A binder for this site on the Veg protein had to solve two chemical problems at once. The site ran across β-strands in which hydrophobic side chains lay among charged ones, and it extended into loops with exposed polar groups. Covering such a surface meant fitting the nonpolar parts closely while giving buried polar groups a partner in place of water.

Target sequence: MVDKLHLQQLKKDIEALKGEKVLIRANKGRKKMIEVEGILENTYSNIFVVKFPIDRECKQYRCVTYTYSDLITNTVEIILCKTNTKVSVM

Starting nanobody (VHH): QWQLVESGGGLVQAGGSLRLSCTASGFTLSNHNAGWYRQTAGNEREWVAVINKDGSEDYADSVKGRFTISRDNAKNTVYLQMNSLKPEDTAVYYCAATELGPEDTSWGQGTPVTVSS

In silico complex, binder last:
């Protein structure tokens, strides 16, 4: 079980990525991985918001919400694109 | 097959209230993060509120304290109670349910809300 201190550190790590380009890697079933690049737009109490381009010129975006629980369970992984570094659940 | 149907939009005076409903068919809404987005002409669709699988809720800063999201699992429906409405809240409101990412998001058709000053 991830304790309160570990969740707080995860939230701080994600908050530090606001405005950064990230890769969202999500497991859709046992052998399927979905990878999409977006920008971490904002963070909130239980969720963070990533915006994804919906056109080739990156003029229009769509926001998707993710929970910190999605990261803790490894249902979703977030990778900082500029360093290729996964945000770890401690 | 998977459908989200919004209702409850309309015209209301500033300071008034509206309650939006979104009913899912073809899937169980409580297995998703379900929420509301809104869009004005010429702008990107913005997130408004979400109710998560575990029942926790989050709100955009612009609506916090005025809007309340809730879910009725027996009716497979999510609601948005909008109080103290402002002209800035004028938009088309969309219900959305997300499994894993943008490609896994189901959207409703939208319900227009107009708040007159």
């Amino acid at each position: 079980m991830v304790d309160k201190l570990h969740l707080q550190q995860l939230k701080k790590d994600i908050e530090a990525l606001k405005g950064e380009k990230v890769l969202i890697r999500a497991n859709k079933g046992r052998k399927k991985m979905i990878e999409v690049e977006g920008i971490l737009e904002n963070t909130y109490s239980n969720i963070f918001v990533v915006k994804f381009p919906i056109d080739r010129e990156c003029k229009q975006y769509r926001c998707v919400t993710y929970t910190y629980s999605d990261l803790i369970t490894n249902t979703v992984e977030i990778i900082l694109c500029k360093t290729n570094t996964k945000v770890s659940v401690m | 097959q998977w459908q989200l149907v919004e209702s409850g939009g309309g015209l209301v005076q500033a300071g008034g209230s509206l309650r939006l409903s979104c009913t899912a068919s073809g899937f169980t809404l409580s297995n998703h993060n379900a929420g509301w987005y809104r869009q004005t002409a010429g702008n990107e669709r913005e997130w408004v509120a979400v109710i998560n699988k575990d029942g926790s809720e989050d709100y955009a800063d612009s609506v916090k304290g005025r809007f309340t999201i809730s879910r009725d699992n027996a009716k497979n429906t999510v609601y948005l109670q909008m109080n103290s409405l402002k002209p800035e809240d004028t938009a088309v409101y969309y219900c959305a349910a997300t499994e894993l990412g943008p490609e896994d998001t189901s959207w409703g058709q939208g319900t227009p809300v107009t708040v007159s000053s």

Nothing here was measured: the structures were predicted, and each effect on binding was a computational judgement of the modelled interface. Numbering is sequential along each chain and follows no antibody scheme. Residues belong to the binder unless identified as the target's.

In the starting model, CDR2 lay against the target's Y44 to I47, with K53 forming a salt bridge to target D70. CDR3 met the target's strands through L100 and P102, and the framework added contacts through Y37, W47 and W107.

Trial 1 made V50F/L100Y. In CDR2, V50 had rested on target I47, while L100 in CDR3 had touched target K28 and made a backbone hydrogen bond to target Y66. Computed binding went down, and the start remained the running best. The variant could not be placed reliably on the target, and the cost could not be divided between the two larger side chains.

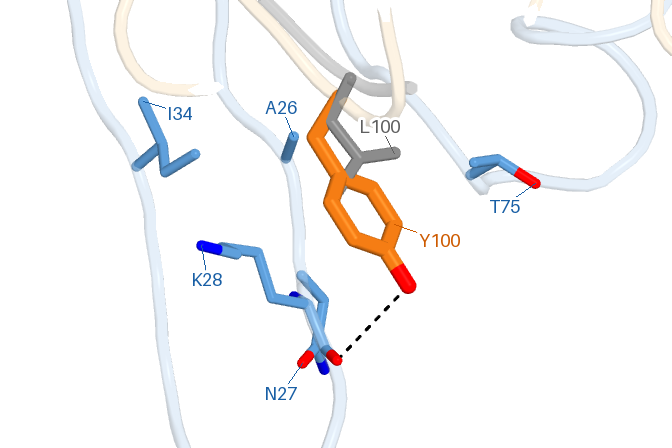
L100Y is shown with the old side chain in gray, the new one in orange, and target A26, N27, K28, I34 and T75 in blue. Dashes in these pictures mark polar contacts in a single prediction; the description keeps to bonds found in a majority of the models.

Trial 2 introduced D104W at a CDR3 position that had only grazed target K28. The variant came out behind in the prediction, with no dependable pose. Trading a negative charge near a lysine for a bulky ring may have been unfavourable.

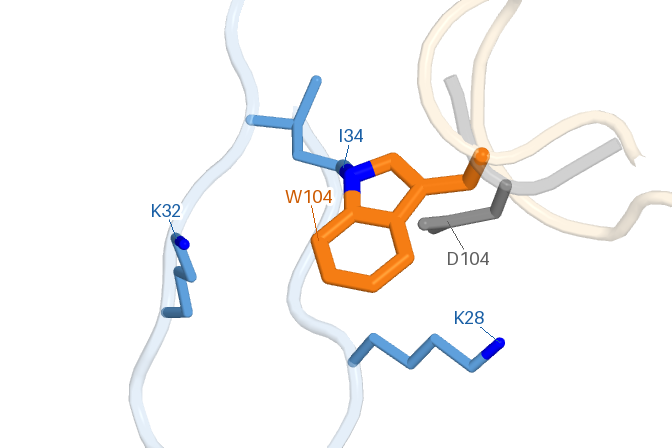
D104W is shown with target K28, K32 and I34.

Trial 3 combined E57T/G101F. The backbone of E57 in CDR2 had hydrogen-bonded to target N46, and G101 in CDR3 had scarcely reached target V64 and Y66. Predicted affinity rose sharply, and this became the running best. T57 kept the backbone bond, while F101 settled against target I24, A26, I34 and V36. Elsewhere, W47 gained contact with target V49 and P102 with target R62. Lost were the Y37 hydrogen bond to the target's C63 backbone, the K53 salt bridge and the contact of L100 with target K28. Covering a hydrophobic patch with an aromatic ring was a plausible source of the gain, although neither mutation was tested alone.

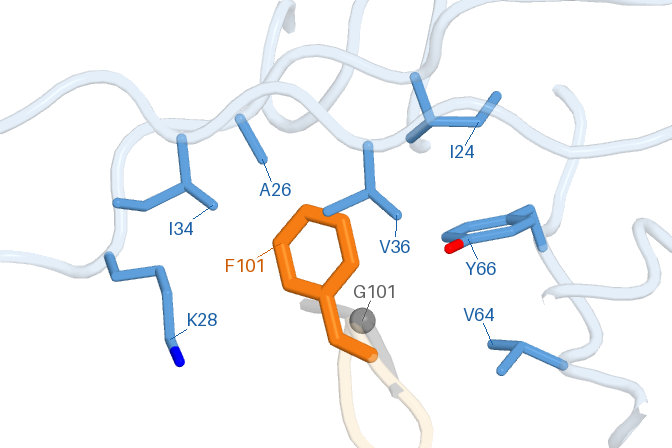
G101F is shown among target I24, A26, I34, V36, V64 and Y66.

Trial 4 changed CDR2 with N52I/D58I. N52 had lain against target T67. D58 had nestled along target Y44 to I47, hydrogen-bonding to the backbone of target S45, N46 and I47 and to the side chain of that same N46. The predicted effect was strongly negative, and no trustworthy pose emerged. An isoleucine side chain could accept none of those bonds, a likely cost, though N52I may have contributed.

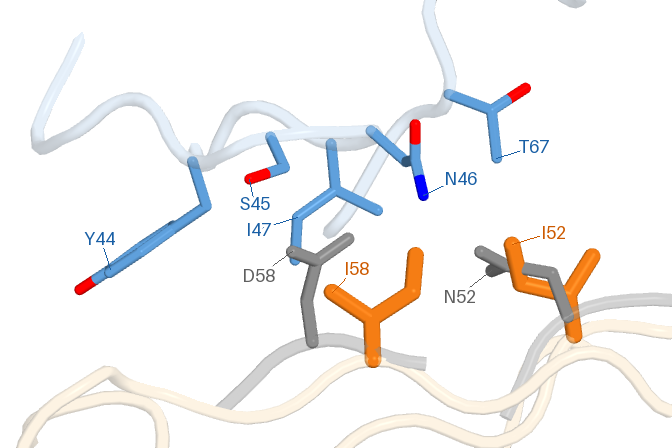
N52I and D58I are shown with target Y44, S45, N46, I47 and T67.

Trial 5 made A34M in CDR1, where alanine had no consistent contact with the target. The variant was superior by the score, so A34M joined E57T/G101F in the running best. Methionine made no consistent contact either, and F101 lost its touch on target I24. The contacts did not explain the gain.

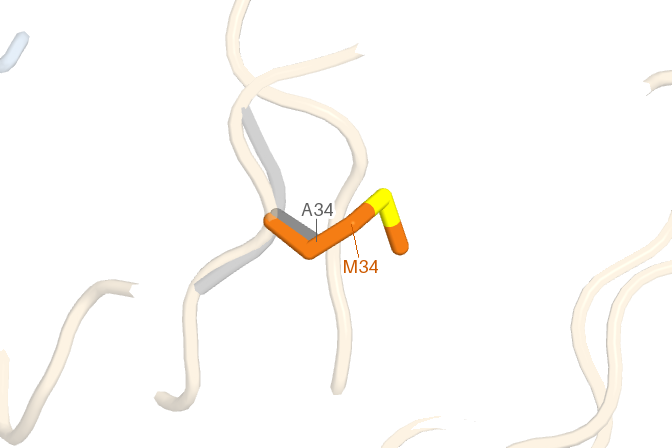
A34M is shown with no target residue close enough to draw.

Trial 6 tested N52H/L100F. By now N52 only brushed target N46, I47 and T67, while L100 leaned on target T75 and kept its backbone bond to target Y66. Computed binding went down steeply. With the pose uncertain and both CDR2 and CDR3 altered, neither ring could be singled out as the cause.

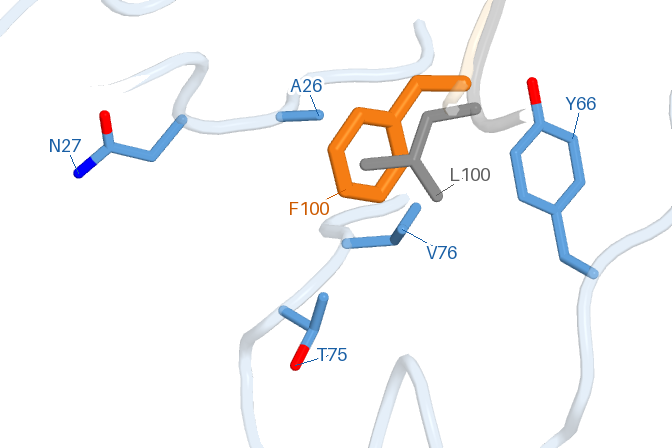
L100F is shown with target A26, N27, Y66, T75 and V76.

Trial 7 made Y59F/L100Q, changing a CDR2 tyrosine at the fringe of target Y44 and the leucine that met target T75 and Y66. It came out far behind the running best in the prediction. F59 still skimmed target Y44, and Q100 kept the backbone bond while touching target A26 instead of T75. A polar amide may have been costly in these largely nonpolar surroundings, but the missing tyrosine hydroxyl could also have mattered.

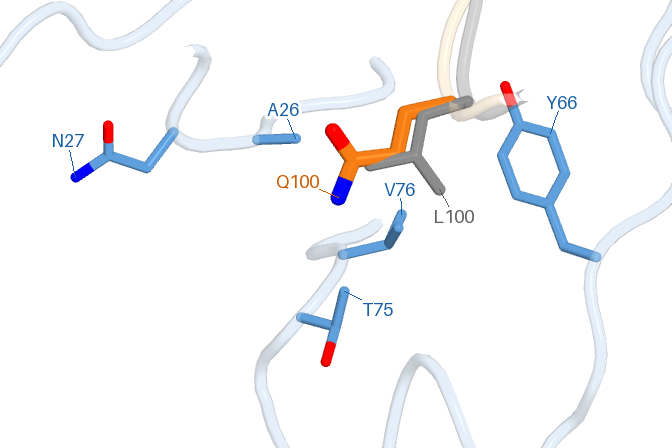
L100Q is shown with target A26, N27, Y66, T75 and V76.

Trial 8 introduced D58G/P102G. D58 had held its hydrogen bonds to target S45, N46 and I47, and P102 in CDR3 had sat against target F52, R62 and V64. Predicted affinity fell heavily, leaving no reliable pose. The glycines removed both a polar anchor and a nonpolar contact, and probably made both loops more flexible.

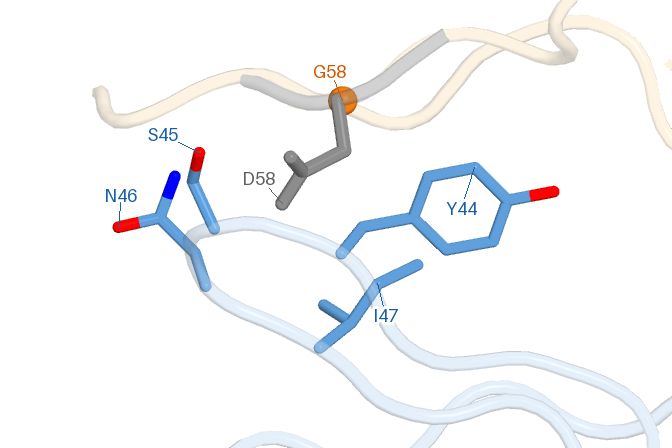
D58G, laid onto the earlier design's pose, is shown with target Y44, S45, N46 and I47.

Trial 9 made S56D in CDR2, where serine had rested against target N46. The variant was markedly inferior by the score, and its placement was unresolved. The added size or the new charge may have been hard to accommodate beside the target's loop.

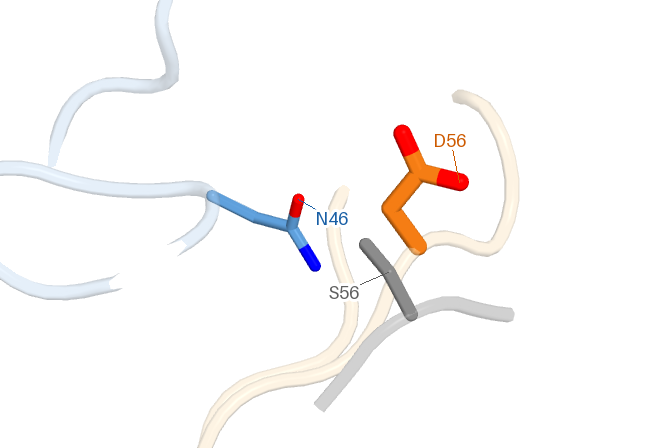
S56D is shown beside target N46.

Trial 10 tested T98L at a CDR3 position in light contact with target V64 and T65. The predicted effect was negative and large. L98 only grazed target T65, and Y37 regained its bond to the target's C63 backbone. These small shifts did not account for the loss; perhaps threonine had helped to shape CDR3.

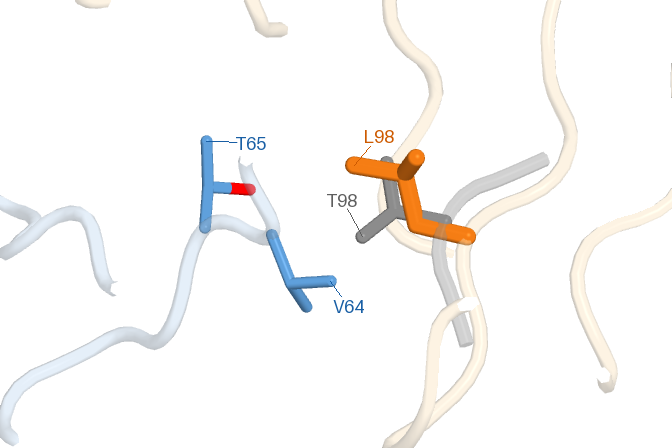
T98L is shown with target V64 and T65.

Trial 11 made P102L, replacing the proline that lay against target F52, R62 and V64. Computed binding went far down, and no pose could be assigned with confidence. Since leucine was also hydrophobic, the result suggested that proline's compact shape or its restraint on the backbone was what counted.

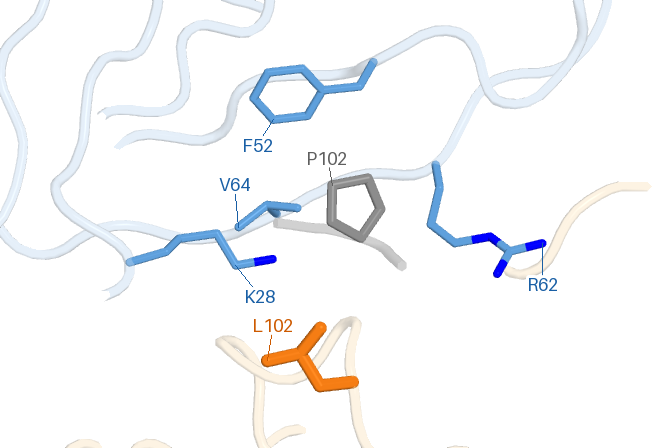
P102L, laid onto the earlier design's pose, is shown with target K28, F52, R62 and V64.

Trial 12 introduced D104N. In the running best, D104 formed a salt bridge with target K28. Predicted affinity fell, and N104 kept no regular contact with the target. Asparagine had nearly the same shape without the charge, which pointed to electrostatic attraction and agreed with the result for D104W.

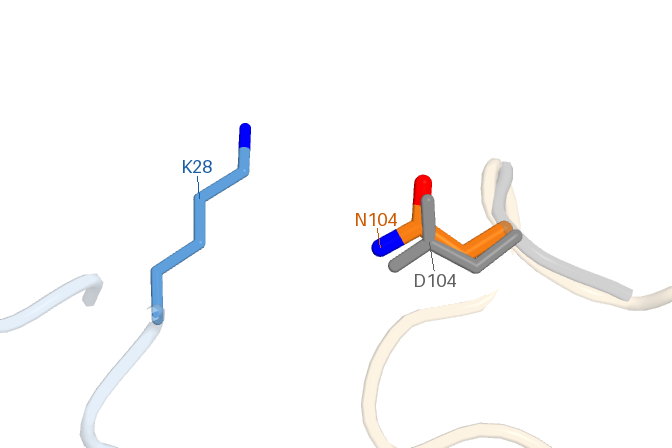
D104N is shown beside target K28.

Trial 13 combined D58A/D104Y, replacing the aspartates that engaged the target's S45 to I47 and its K28, respectively. The design came out a long way behind in the prediction and had no settled pose. Losing both sets of polar interactions was the likely reason, though their shares could not be separated.

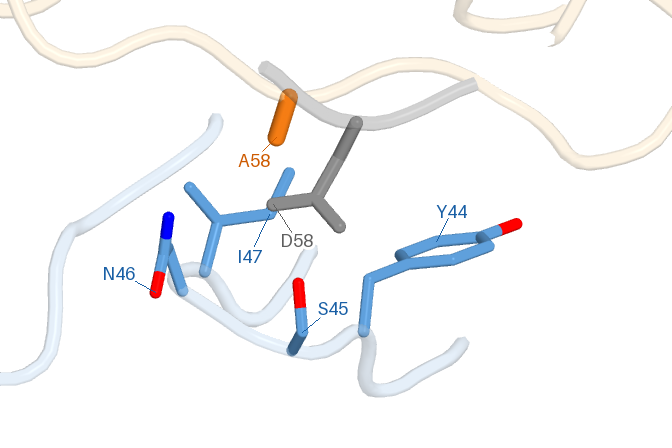
D58A is shown with target Y44, S45, N46 and I47.

Trial 14 tested L100Y alone, where leucine had touched target T75 and bonded through its backbone to target Y66. Computed binding was essentially unchanged, and the running best kept leucine. Y100 preserved the bond and spread over target A26, Y66, T75 and V76, so wider contact brought no clear benefit. This tolerance of a ring cast suspicion on V50F and N52H in the earlier pairs, although trial 1 had a different background and trial 6 used phenylalanine.

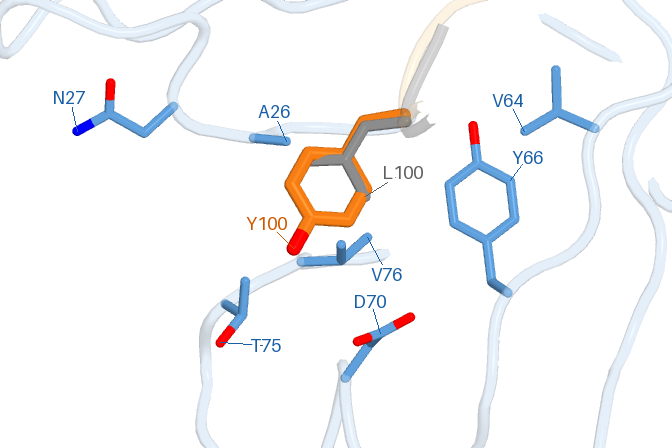
L100Y is shown with target A26, N27, V64, Y66, D70, T75 and V76.

Trial 15 made S56T, adding a methyl group to the serine next to target N46. Predicted affinity fell sharply, and the binding arrangement became uncertain. Threonine kept a hydroxyl and added no charge, so its bulk or branching was the more likely difficulty.

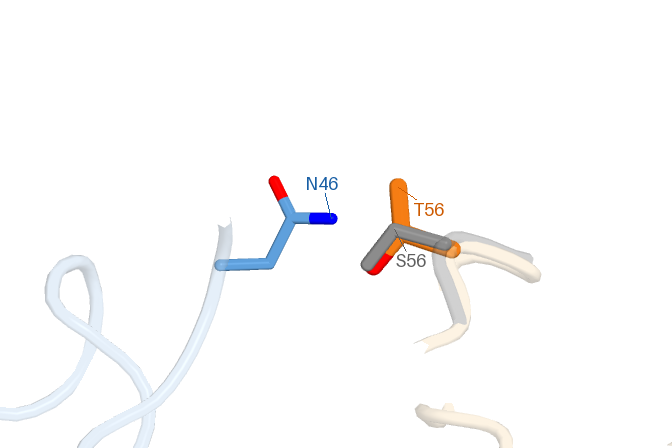
S56T is shown beside target N46.

Trial 16 placed an amide at the same contact with target N46 through S56N. The predicted effect was strongly negative, again without a dependable pose. Because neutral asparagine also fared badly, charge alone seemed unlikely to explain S56D. Limited room would have fitted all three replacements.

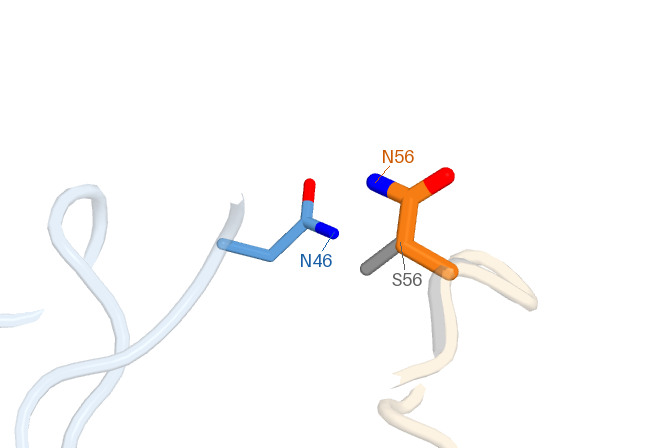
S56N, laid onto the earlier design's pose, is shown beside target N46.

Trial 17 made D58S, shortening the side chain that hydrogen-bonded to target S45, N46 and I47. The variant was far inferior by the score and could not be positioned reliably. This isolated position 58, previously changed only in pairs. A serine hydroxyl probably lacked the reach and charge that let a carboxylate gather several backbone NH groups at once.

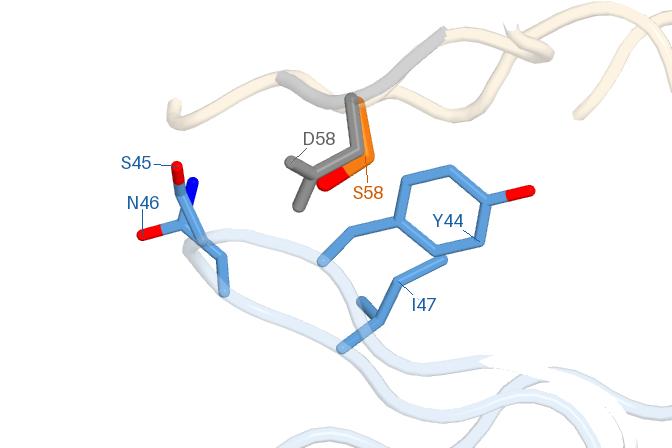
D58S, laid onto the earlier design's pose, is shown with target Y44, S45, N46 and I47.

Trial 18 introduced E99M in CDR3, where glutamate had only brushed target V64. Computed binding went up, and the mutation was carried into the running best. M99 touched target V64 just as lightly, but F101 recovered its contact with target I24. The benefit may have been indirect, arising from better seating of CDR3 or the removal of a charge near a nonpolar surface.

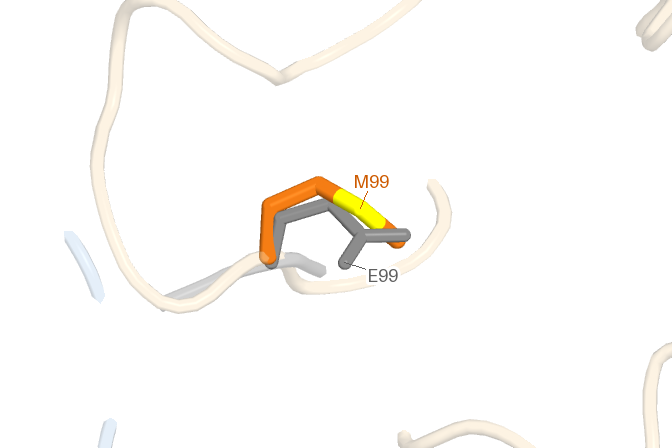
E99M is shown with no target residue close enough to draw.

Trial 19 repeated S56D, now with M99 present, at the serine lying against target N46. It came out far behind in the prediction, with no reliable pose. The change in CDR3 had apparently not eased the constraint on this part of CDR2.

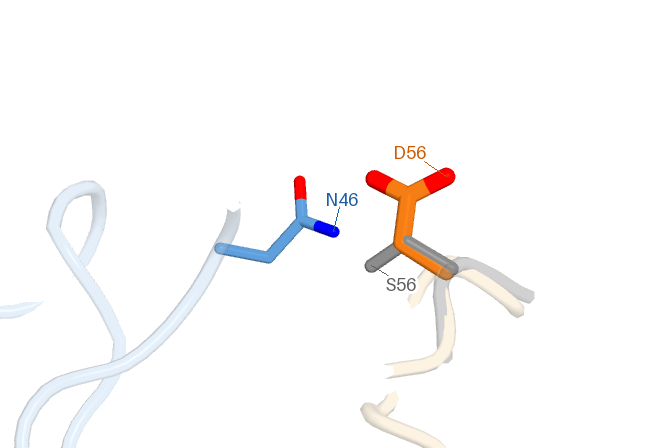
S56D is shown with target N46.

The best design overall was that of trial 18, carrying A34M/E57T/E99M/G101F. It was far superior to the start by the score, and its interface was predicted with confidence.

Final sequence: QWQLVESGGGLVQAGGSLRLSCTASGFTLSNHNMGWYRQTAGNEREWVAVINKDGSTDYADSVKGRFTISRDNAKNTVYLQMNSLKPEDTAVYYCAATMLFPEDTSWGQGTPVTVSS

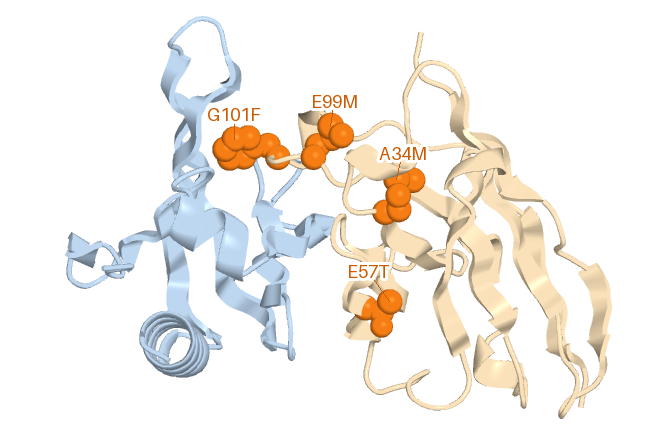
The whole final complex is shown with the target in pale blue, the binder in pale orange and the side chains that differ from the start as orange spheres.

Taken together, the predictions favoured a precise polar fit in CDR2 and a mostly hydrophobic one in CDR3. In CDR2 that meant aspartate at 58 for the target's S45 to I47 backbone, and a small serine at 56 beside target N46, which T57 also held through its backbone. In CDR3 it meant phenylalanine at 101, introduced together with T57, over target I24, A26, I34 and V36. It also meant proline at 102 against target F52, R62 and V64, and a negative charge at 104 for target K28. Position 100 accepted leucine or tyrosine while its backbone bonded to target Y66, and methionines at 34 and 99 were favoured despite little or no direct contact.

Around these, V50 rested on target I47 and framework W47 covered target Y44, I47, V49 and T65. Framework E44, R45 and W107 met the target's Q60 to R62, with R45 close to the like charge of that arginine, but no framework position was varied. The predictions argued against enlarging S56, replacing D58 or P102, neutralising D104 or putting leucine at 98, and less certainly against phenylalanine at 50, larger residues at 52 or glutamine at 100.